Designing a minibinder against a DUF1844 protein

The binder covers a largely helical surface on a DUF1844 domain-containing protein from Phycisphaerae. Leucines, alanines and a tyrosine lie among polar and charged side chains there, with a proline-rich loop alongside. The 94-residue minibinder meets this surface mainly through its second and third helices.

Target sequence: MAENDKEKKIIVDEDWKSQAKKDKDALEAEEKAAQEKQQAQGGESSRPPLPEVDFAGLISMFATQAYLAMGLIAADPNEKPEPDLELGKFNIDMLALLEEKTRGNLDDEEKNLLSGALHQLRMAYVALSKQQGAE

Starting binder: SELEELRGRFRELAEKYKDDEDVSEMAKSEAKRASYLLKKDADGKLSPSKLFNFLLHAYAGAAVFRDSDDPDLAEDIKEIREFIAEMMEEVAAQ

Backbone model:
């Protein structure tokens, strides 16, 4: 639970910063309540740390969903989930839409993270499509 | 560091399977991502959550090849995924 937030690098307008702080406080309260409910229900498996609220975290959300859909991550480590390539492609296409809508508005680091994630996910999608075709 | 070791394992995988474009391109890409994170770590900008998400996605990307008919590839994939899983357990514990 404890995480050191002091090393975050933030480049924002001052007005947006004030609004983001309000939204952050509200979200933290909701997340705390959700975490307490999940801990009471699950009890055993620790959750991976939530992504930080930044562009890399946004990319990570869609990438994780795409990998889950493609059966490359299992919610239960003892199961081999059945791949849903259509859902995987949906999440990849959402990231591709994000790339299109942010064009010209990303720094080089953000642009490389997004293009790199898309490249990785597309490679996985194509390789799995070949394997399903061969079965 | 374990991240440097992981990068090295992906570089070795890329070289060993250089004639398999799907495997070698996956491995090269993972090594490139690991290099990026090593730079972030050197700058004090690598959080546990960013490291964990990289590991999770590398674990997933390698899983594409876990059931390969090539027994050497299947074993190499199993070994690198076990190494990643151990790293993820360490990050989640801290």
């Amino acid at each position: 639970m404890a995480e050191n937030d002091k090393e975050k690098k933030i480049i924002v307008d001052e007005d947006w910063k004030s609004q983001a702080k309000k939204d952050k406080d509200a979200l933290e309260a909701e997340e705390k309540a959700a975490q307490e409910k999940q801990q009471a229900q699950g009890g055993e498996s620790s959750r991976p740390p939530l992504p930080e609220v930044d562009f890399a975290g946004l990319i990570s959300m869609f990438a994780t969903q795409a990998y889950l859909a493609m059966g490359l991550i299992a919610a239960d480590p003892n199961e081999k989930p059945e791949p849903d390539l259509e859902l995987g492609k949906f999440n990849i296409d959402m990231l591709a839409l994000l790339e299109e809508k942010t064009r010209g508005n990303l720094d080089d680091e953000e642009k490389n993270l997004l293009s790199g994630a898309l490249h990785q996910l597309r490679m996985a999608y194509v390789a799995l499509s070949k394997q399903q075709g061969a079965e | 560091s374990e991240l440097e070791e992981l990068r090295g394992r992906f570089r070795e995988l890329a070289e060993k399977y250089k004639d398999d474009e799907d495997v070698s391109e996956m491995a090269k890409s993972e090594a490139k991502r690991a290099s990026y994170l090593l730079k972030k770590d050197a700058d004090g900008k690598l959080s546990p959550s960013k490291l964990f998400n990289f590991l999770l996605h590398a674990y997933a990307g390698a899983a594409v090849f876990r059931d390969s008919d090539d027994p050497d590839l299947a074993e190499d994939i199993k070994e690198i995924r076990e190494f990643i899983a151990e790293m993820m357990e360490e990050v989640a514990a801290q």

All structures and binding effects here are computed, and none has been checked by experiment. Each step swaps residues in the working design, meaning the best binder so far, and is judged against it.

Step 1. S47D and F52L alter a binder serine that hydrogen-bonds to target Glu52 and a phenylalanine resting against target Pro48 and Pro49. Predicted binding relative to the working design: far worse. Neither new residue holds a steady contact, the binder shifts, and its salt bridges to target Glu52 and Lys80 disappear. Aspartate may repel the glutamate, and leucine may cover prolines less well than a flat ring.

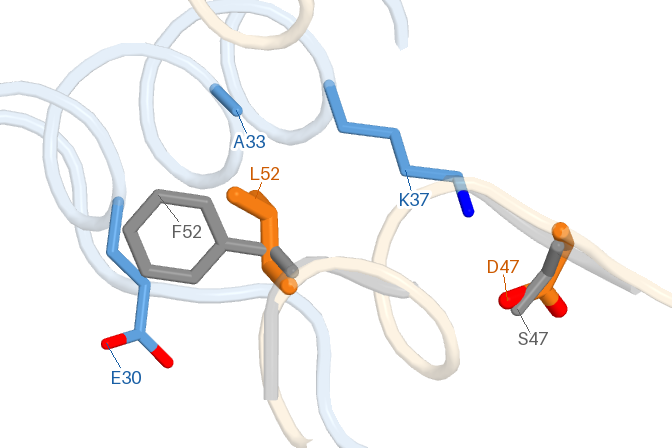
S47D and F52L, with the old binder overlaid on the new pose, old side chains gray, new ones orange, and target Glu30, Ala33 and Lys37 blue. Only one of the repeated predictions is pictured each time, with dashes for its possible hydrogen bonds; the description keeps to bonds found in a majority of the models.

Step 2. K50E reverses the charge of a lysine that forms salt bridges with target Glu52 and Asp54. Frankly, the modeled mutant looks like a setback. The new glutamate sits close to target Asp54, so repulsion probably replaces attraction.

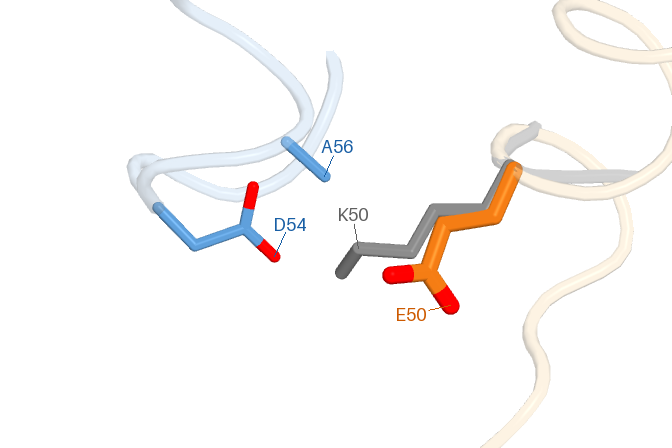
K50E with target Asp54 and Ala56, the old binder overlaid on the new pose.

Step 3. Binder Arg33 lies against target Gln120. Introduce R33H and you get essentially no shift in predicted binding. Histidine only grazes target Leu113, suggesting that the arginine's contact contributes little here. The working design keeps arginine.

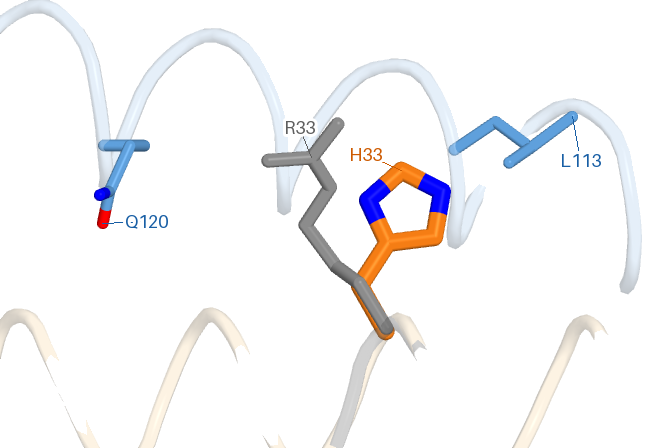
R33H with target Leu113 and Gln120.

Step 4. Binder Val64 nestles among target Leu72, Ala124 and Leu128, with a backbone hydrogen bond to Gln131, while binder Ala92 brushes target Ser46. If we introduce V64Q and A92P, we see much looser predicted binding. In a shifted pose, glutamine retains only the Leu72 and Ala124 contacts, and proline has no steady partner. A polar amide in a greasy patch could be responsible, as could proline disturbing the fourth helix.

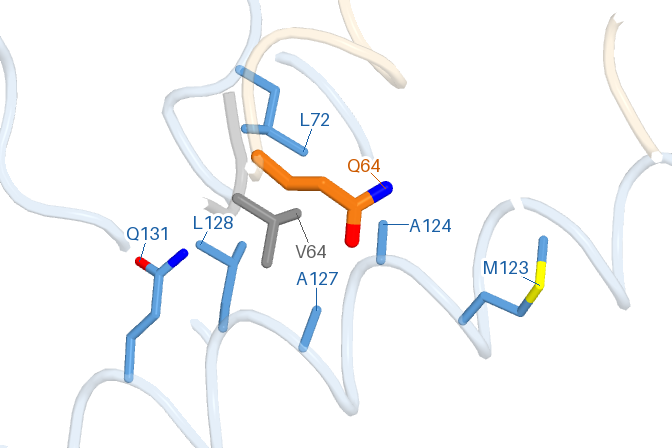
V64Q with target Leu72, Ala124, Leu128 and Gln131.

Step 5. K50L removes the lysine paired with target Glu52 and Asp54, and H57N replaces a histidine that touches target Ser60 and Tyr67 and hydrogen-bonds to Thr64. Modeling suggests a large loss of affinity. The binder moves, leucine merely skims target Asp54 and Ala56, and asparagine keeps only Tyr67. Either the lost charge pairing or the missing ring could be costly.

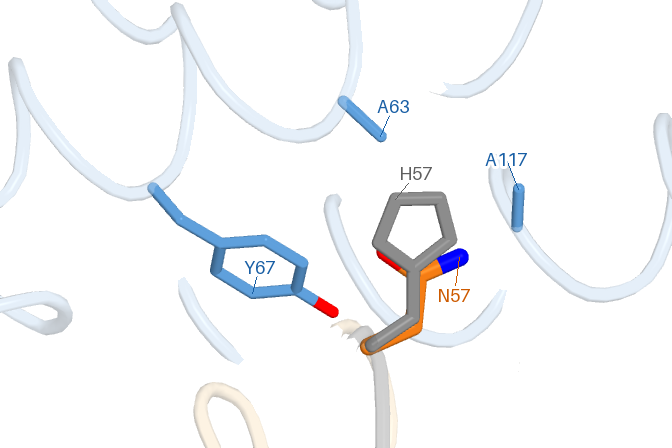
H57N with target Ala63, Tyr67 and Ala117, the old binder overlaid on the new pose.

Step 6. Binder Glu30 scarcely reaches target Gln120. If the binder takes on E30D, its engagement is expected to be preserved. Aspartate hydrogen-bonds to Gln120, but the pose changes and binder Asp67 loses its salt bridge to target Lys80. Gains and losses may cancel, and the swap is not kept.

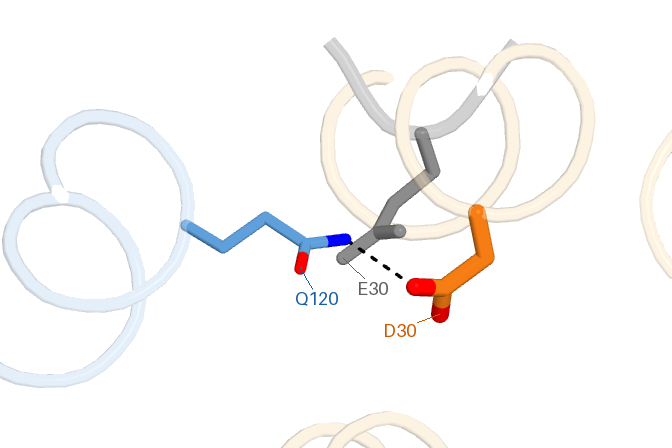
E30D with target Gln120.

Step 7. K50Q and F52M replace the lysine bridging to target Glu52 and Asp54 and the ring against target Pro48 and Pro49. The computed verdict against the working design: far worse. The binder cannot be placed reliably, so its new contacts are unknown. Removing both charge and ring plausibly loosens its hold on this loop.

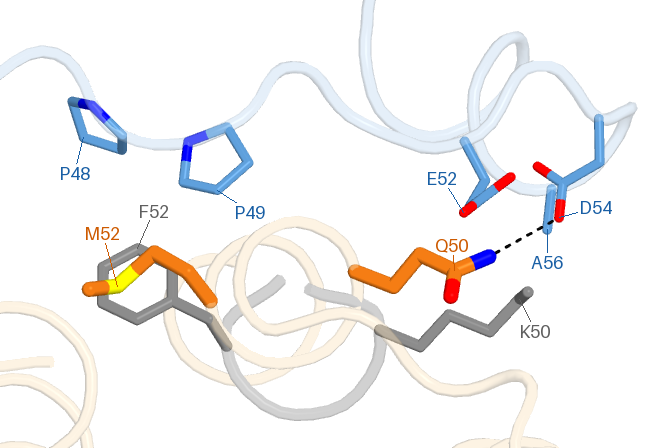
K50Q and F52M with target Pro48, Pro49, Glu52 and Asp54.

Step 8. E89A changes a fourth-helix glutamate that has no lasting target contact. In the model, this mutant honestly looks like an improvement. Alanine has no such contact either, so the interface does not explain the gain, although alanine generally favors helices. E89A enters the working design.

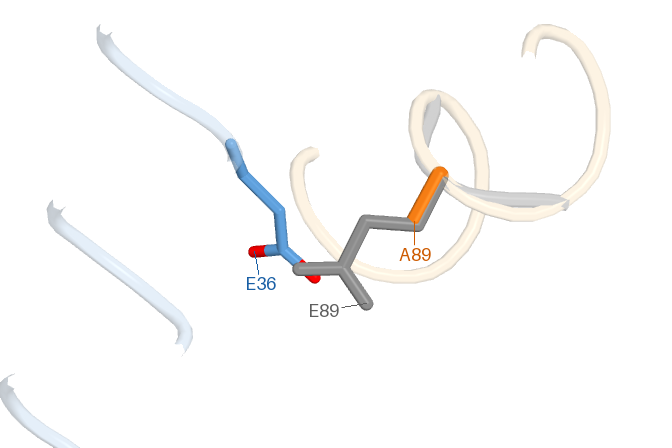
E89A with target Glu36, the old binder overlaid on the new pose.

Step 9. Binder Ser49 lightly touches target Pro49, Leu50 and Glu52, and binder Asn53 hydrogen-bonds to target Ser60. Introduce S49K with N53M and what you get is improved predicted binding. The pose adjusts, with lysine lying against Glu52 and methionine against Ser60. Longer side chains may fill the interface better, and a positive charge suits the acidic loop, but their contributions cannot be separated. Both are carried forward.

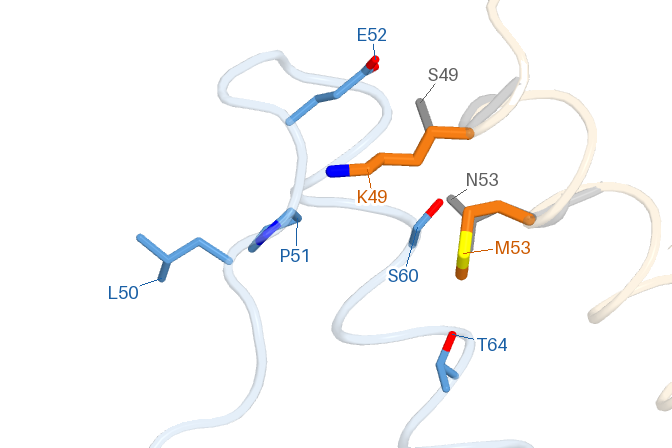
S49K and N53M with target Leu50, Glu52 and Ser60, the old binder overlaid on the new pose.

Step 10. Binder Ser29 hydrogen-bonds to target Gln120, and binder His57 meets target Ser60, Thr64 and Tyr67. If we introduce S29F and H57N, the model shows looser binding. Phenylalanine spreads across target Leu113, Gly116, Ala117 and Gln120, while asparagine keeps Thr64 and Tyr67 but loses Ser60. The binder shifts, and its Asp22 parts from target Lys130. The added packing apparently cannot cover the losses.

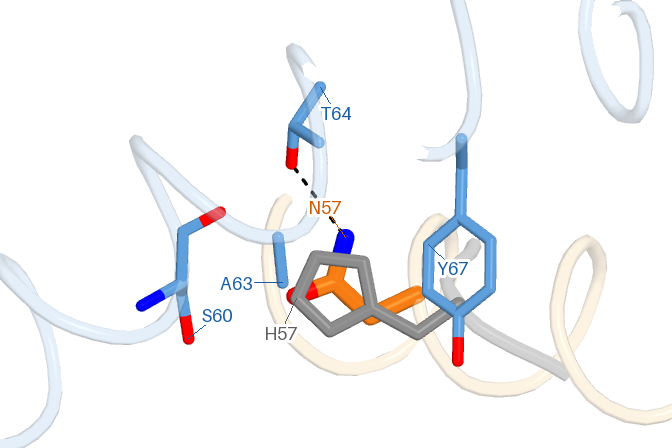
H57N with target Ser60, Ala63, Thr64 and Tyr67.

Step 11. H57N now comes alone, replacing the ring that meets target Ser60, Thr64 and Tyr67. Modeling suggests that affinity falls sharply. No dependable pose emerges, but histidine likely supplies a fit that the smaller amide cannot match. The milder loss in step 10 suggests that S29F partly compensates there.

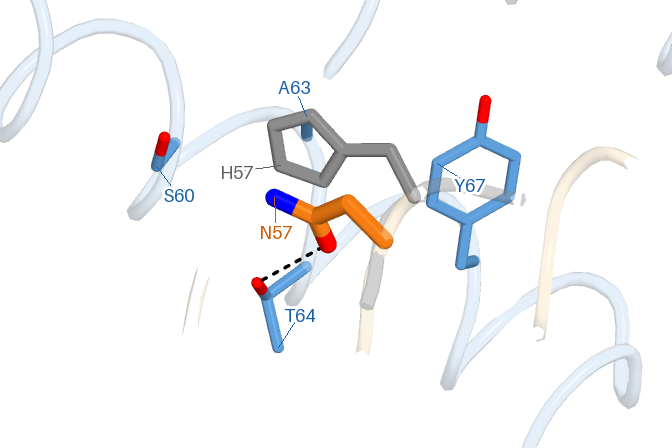
H57N with target Ser60, Ala63, Thr64 and Tyr67.

Step 12. In the working design, binder Glu30 now hydrogen-bonds to target Gln120, while binder Phe83 has no steady target partner. If the binder takes on E30M and F83Y, its engagement is predicted to be impaired. Methionine leans on Gln120, tyrosine finds no partner, and in the altered pose binder Arg33 leaves target Gln120 for Asn112. Lost hydrogen bonds to Gln120 may matter, or the tyrosine hydroxyl may unsettle the binder's fold.

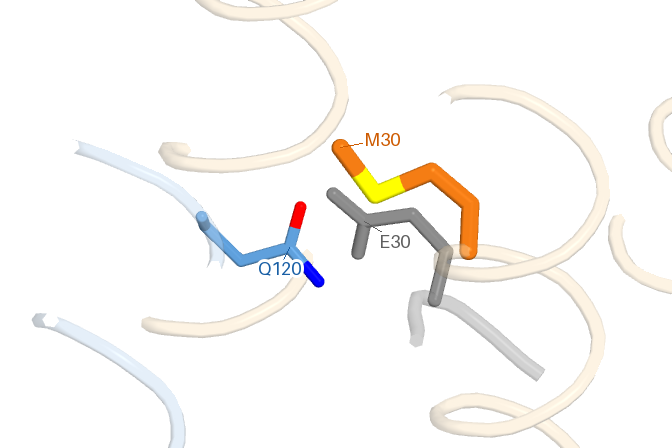
E30M with target Gln120.

Step 13. E5Q and E86M replace glutamates in the first and fourth helices, neither in regular contact with the target. Predicted result against the working design: worse. The replacements make no steady contacts either, so the interface offers no explanation.

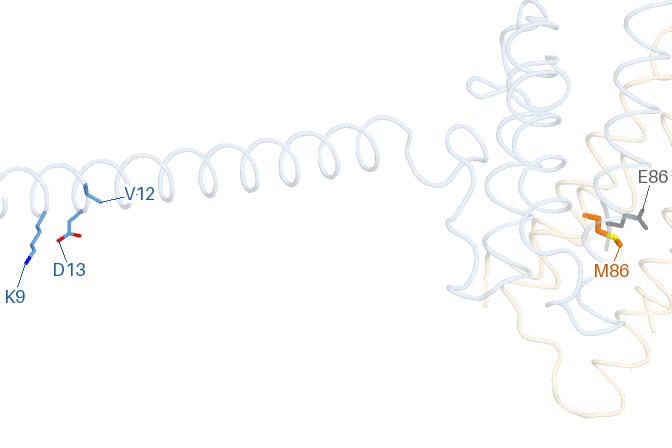
E86M with target Lys9, Val12 and Asp13.

Step 14. M53L and L56H change the methionine against target Ser60 and the leucine against target Ile73. Honestly, the prediction looks like a long stride backward. The binder repositions, with its new leucine on target Pro48 and Pro51 and its histidine on Pro48 and Ile73. Binder Ser29 also loses its hydrogen bond to target Gln120. Branched leucine may fit poorly where flexible methionine sits, or histidine may be too polar beside isoleucine.

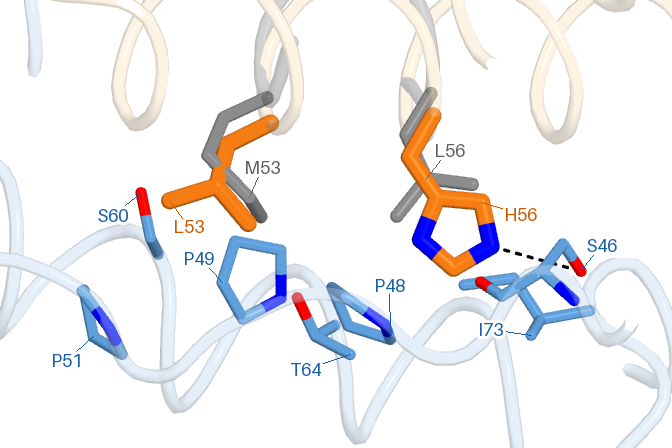
M53L and L56H with target Pro48, Pro51, Ser60 and Ile73.

Step 15. Binder Lys50 still pairs with target Glu52 and Asp54, now with binder Lys49 beside it. Introduce K50E in this setting and you get a steep decline in predicted binding. The pose changes, leaving the glutamate against target Leu113 and near another acid, Glu109. Binder Lys49 picks up a salt bridge to target Asp54, but apparently cannot stand in for its neighbor.

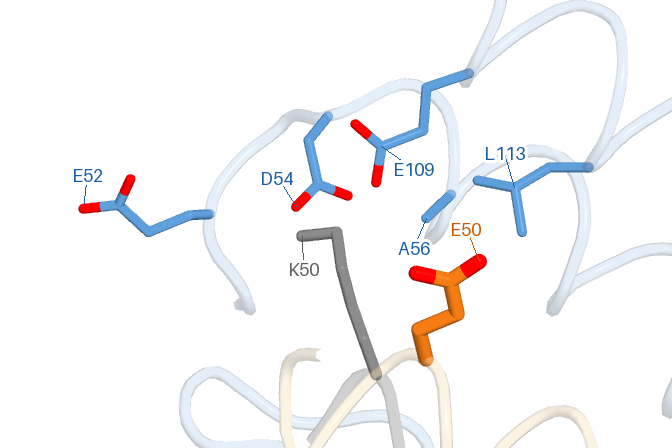
K50E with target Glu52, Asp54, Glu109 and Leu113.

Step 16. Binder Lys40 forms a salt bridge with target Glu109, while binder Glu90 has no persistent target contact. If we introduce K40M and E90R, we see tighter predicted binding. Methionine settles against target Glu109 and Leu113, and the shifted pose brings binder Tyr36 against target Asn112. Nonpolar packing may outweigh an exposed salt bridge, though the arginine, despite lacking a steady contact, could help through overall charge. Both swaps join the working design.

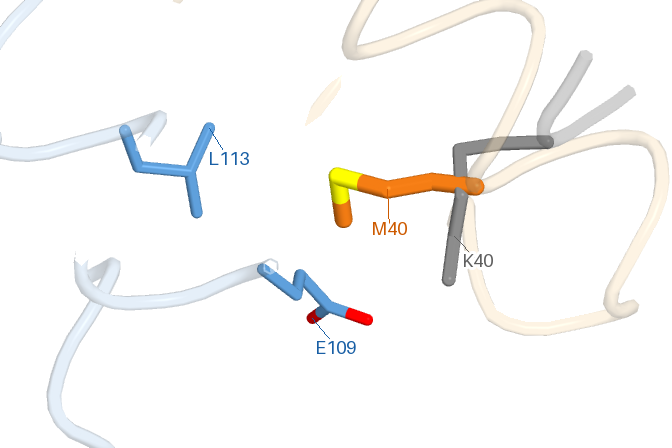
K40M with target Glu109 and Leu113.

Step 17. E25K and R33Y replace a glutamate grazing target Met123 and an arginine now resting on target Gly116. Modeling suggests that the binder loses affinity. Lysine lies against Met123, while tyrosine covers target Leu113 and Gly116 and hydrogen-bonds to the Leu113 backbone. These added contacts do not explain the decline, and the pair is dropped.

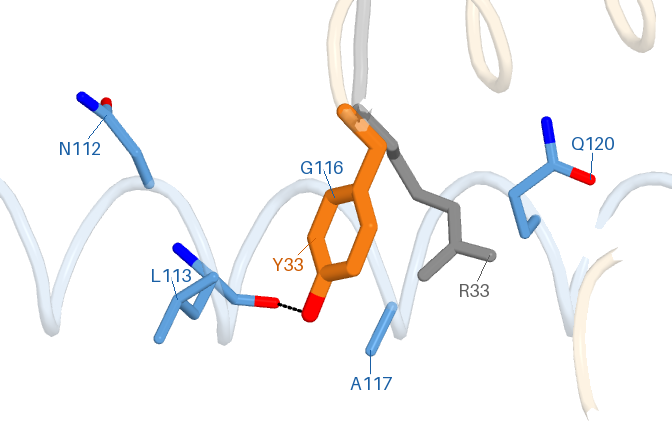
R33Y with target Asn112, Leu113, Gly116 and Gln120.

The best design overall comes from step 16 and carries K40M, S49K, N53M, E89A and E90R. It is predicted to bind far better than the starting binder, with a confidently modeled interface.

Final binder: SELEELRGRFRELAEKYKDDEDVSEMAKSEAKRASYLLKMDADGKLSPKKLFMFLLHAYAGAAVFRDSDDPDLAEDIKEIREFIAEMMARVAAQ

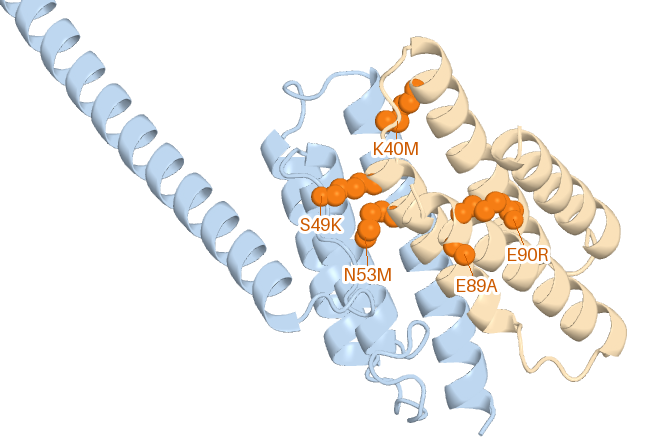
The final complex, with the target pale blue, the binder pale orange, and side chains that differ from the start as orange spheres.

What does this target want? The predictions favor an interface built on the binder's third helix, most clearly lysine at position 50, facing target Glu52 and Asp54, and histidine at 57, fitted against target Ser60, Thor64 and Tyr67. Paired swaps give less direct support for phenylalanine at 52 beside the target's prolines, leucine at 56 against target Ile73, and valine at 64 among target Leu72, Ala124 and Leu128.

They also favor binder Lys49 together with Met53, and binder Met40, against target Glu109 and Leu113, together with binder Arg90. Alanine at binder position 89 helps without any steady target contact, while positions 30 and 33 tolerate aspartate and histidine respectively in the starting design. The predictions argue against an acid at binder position 50 or asparagine at 57 and, more tentatively, against an acid at 47, polar side chains at 56 and 64, and proline in the fourth helix.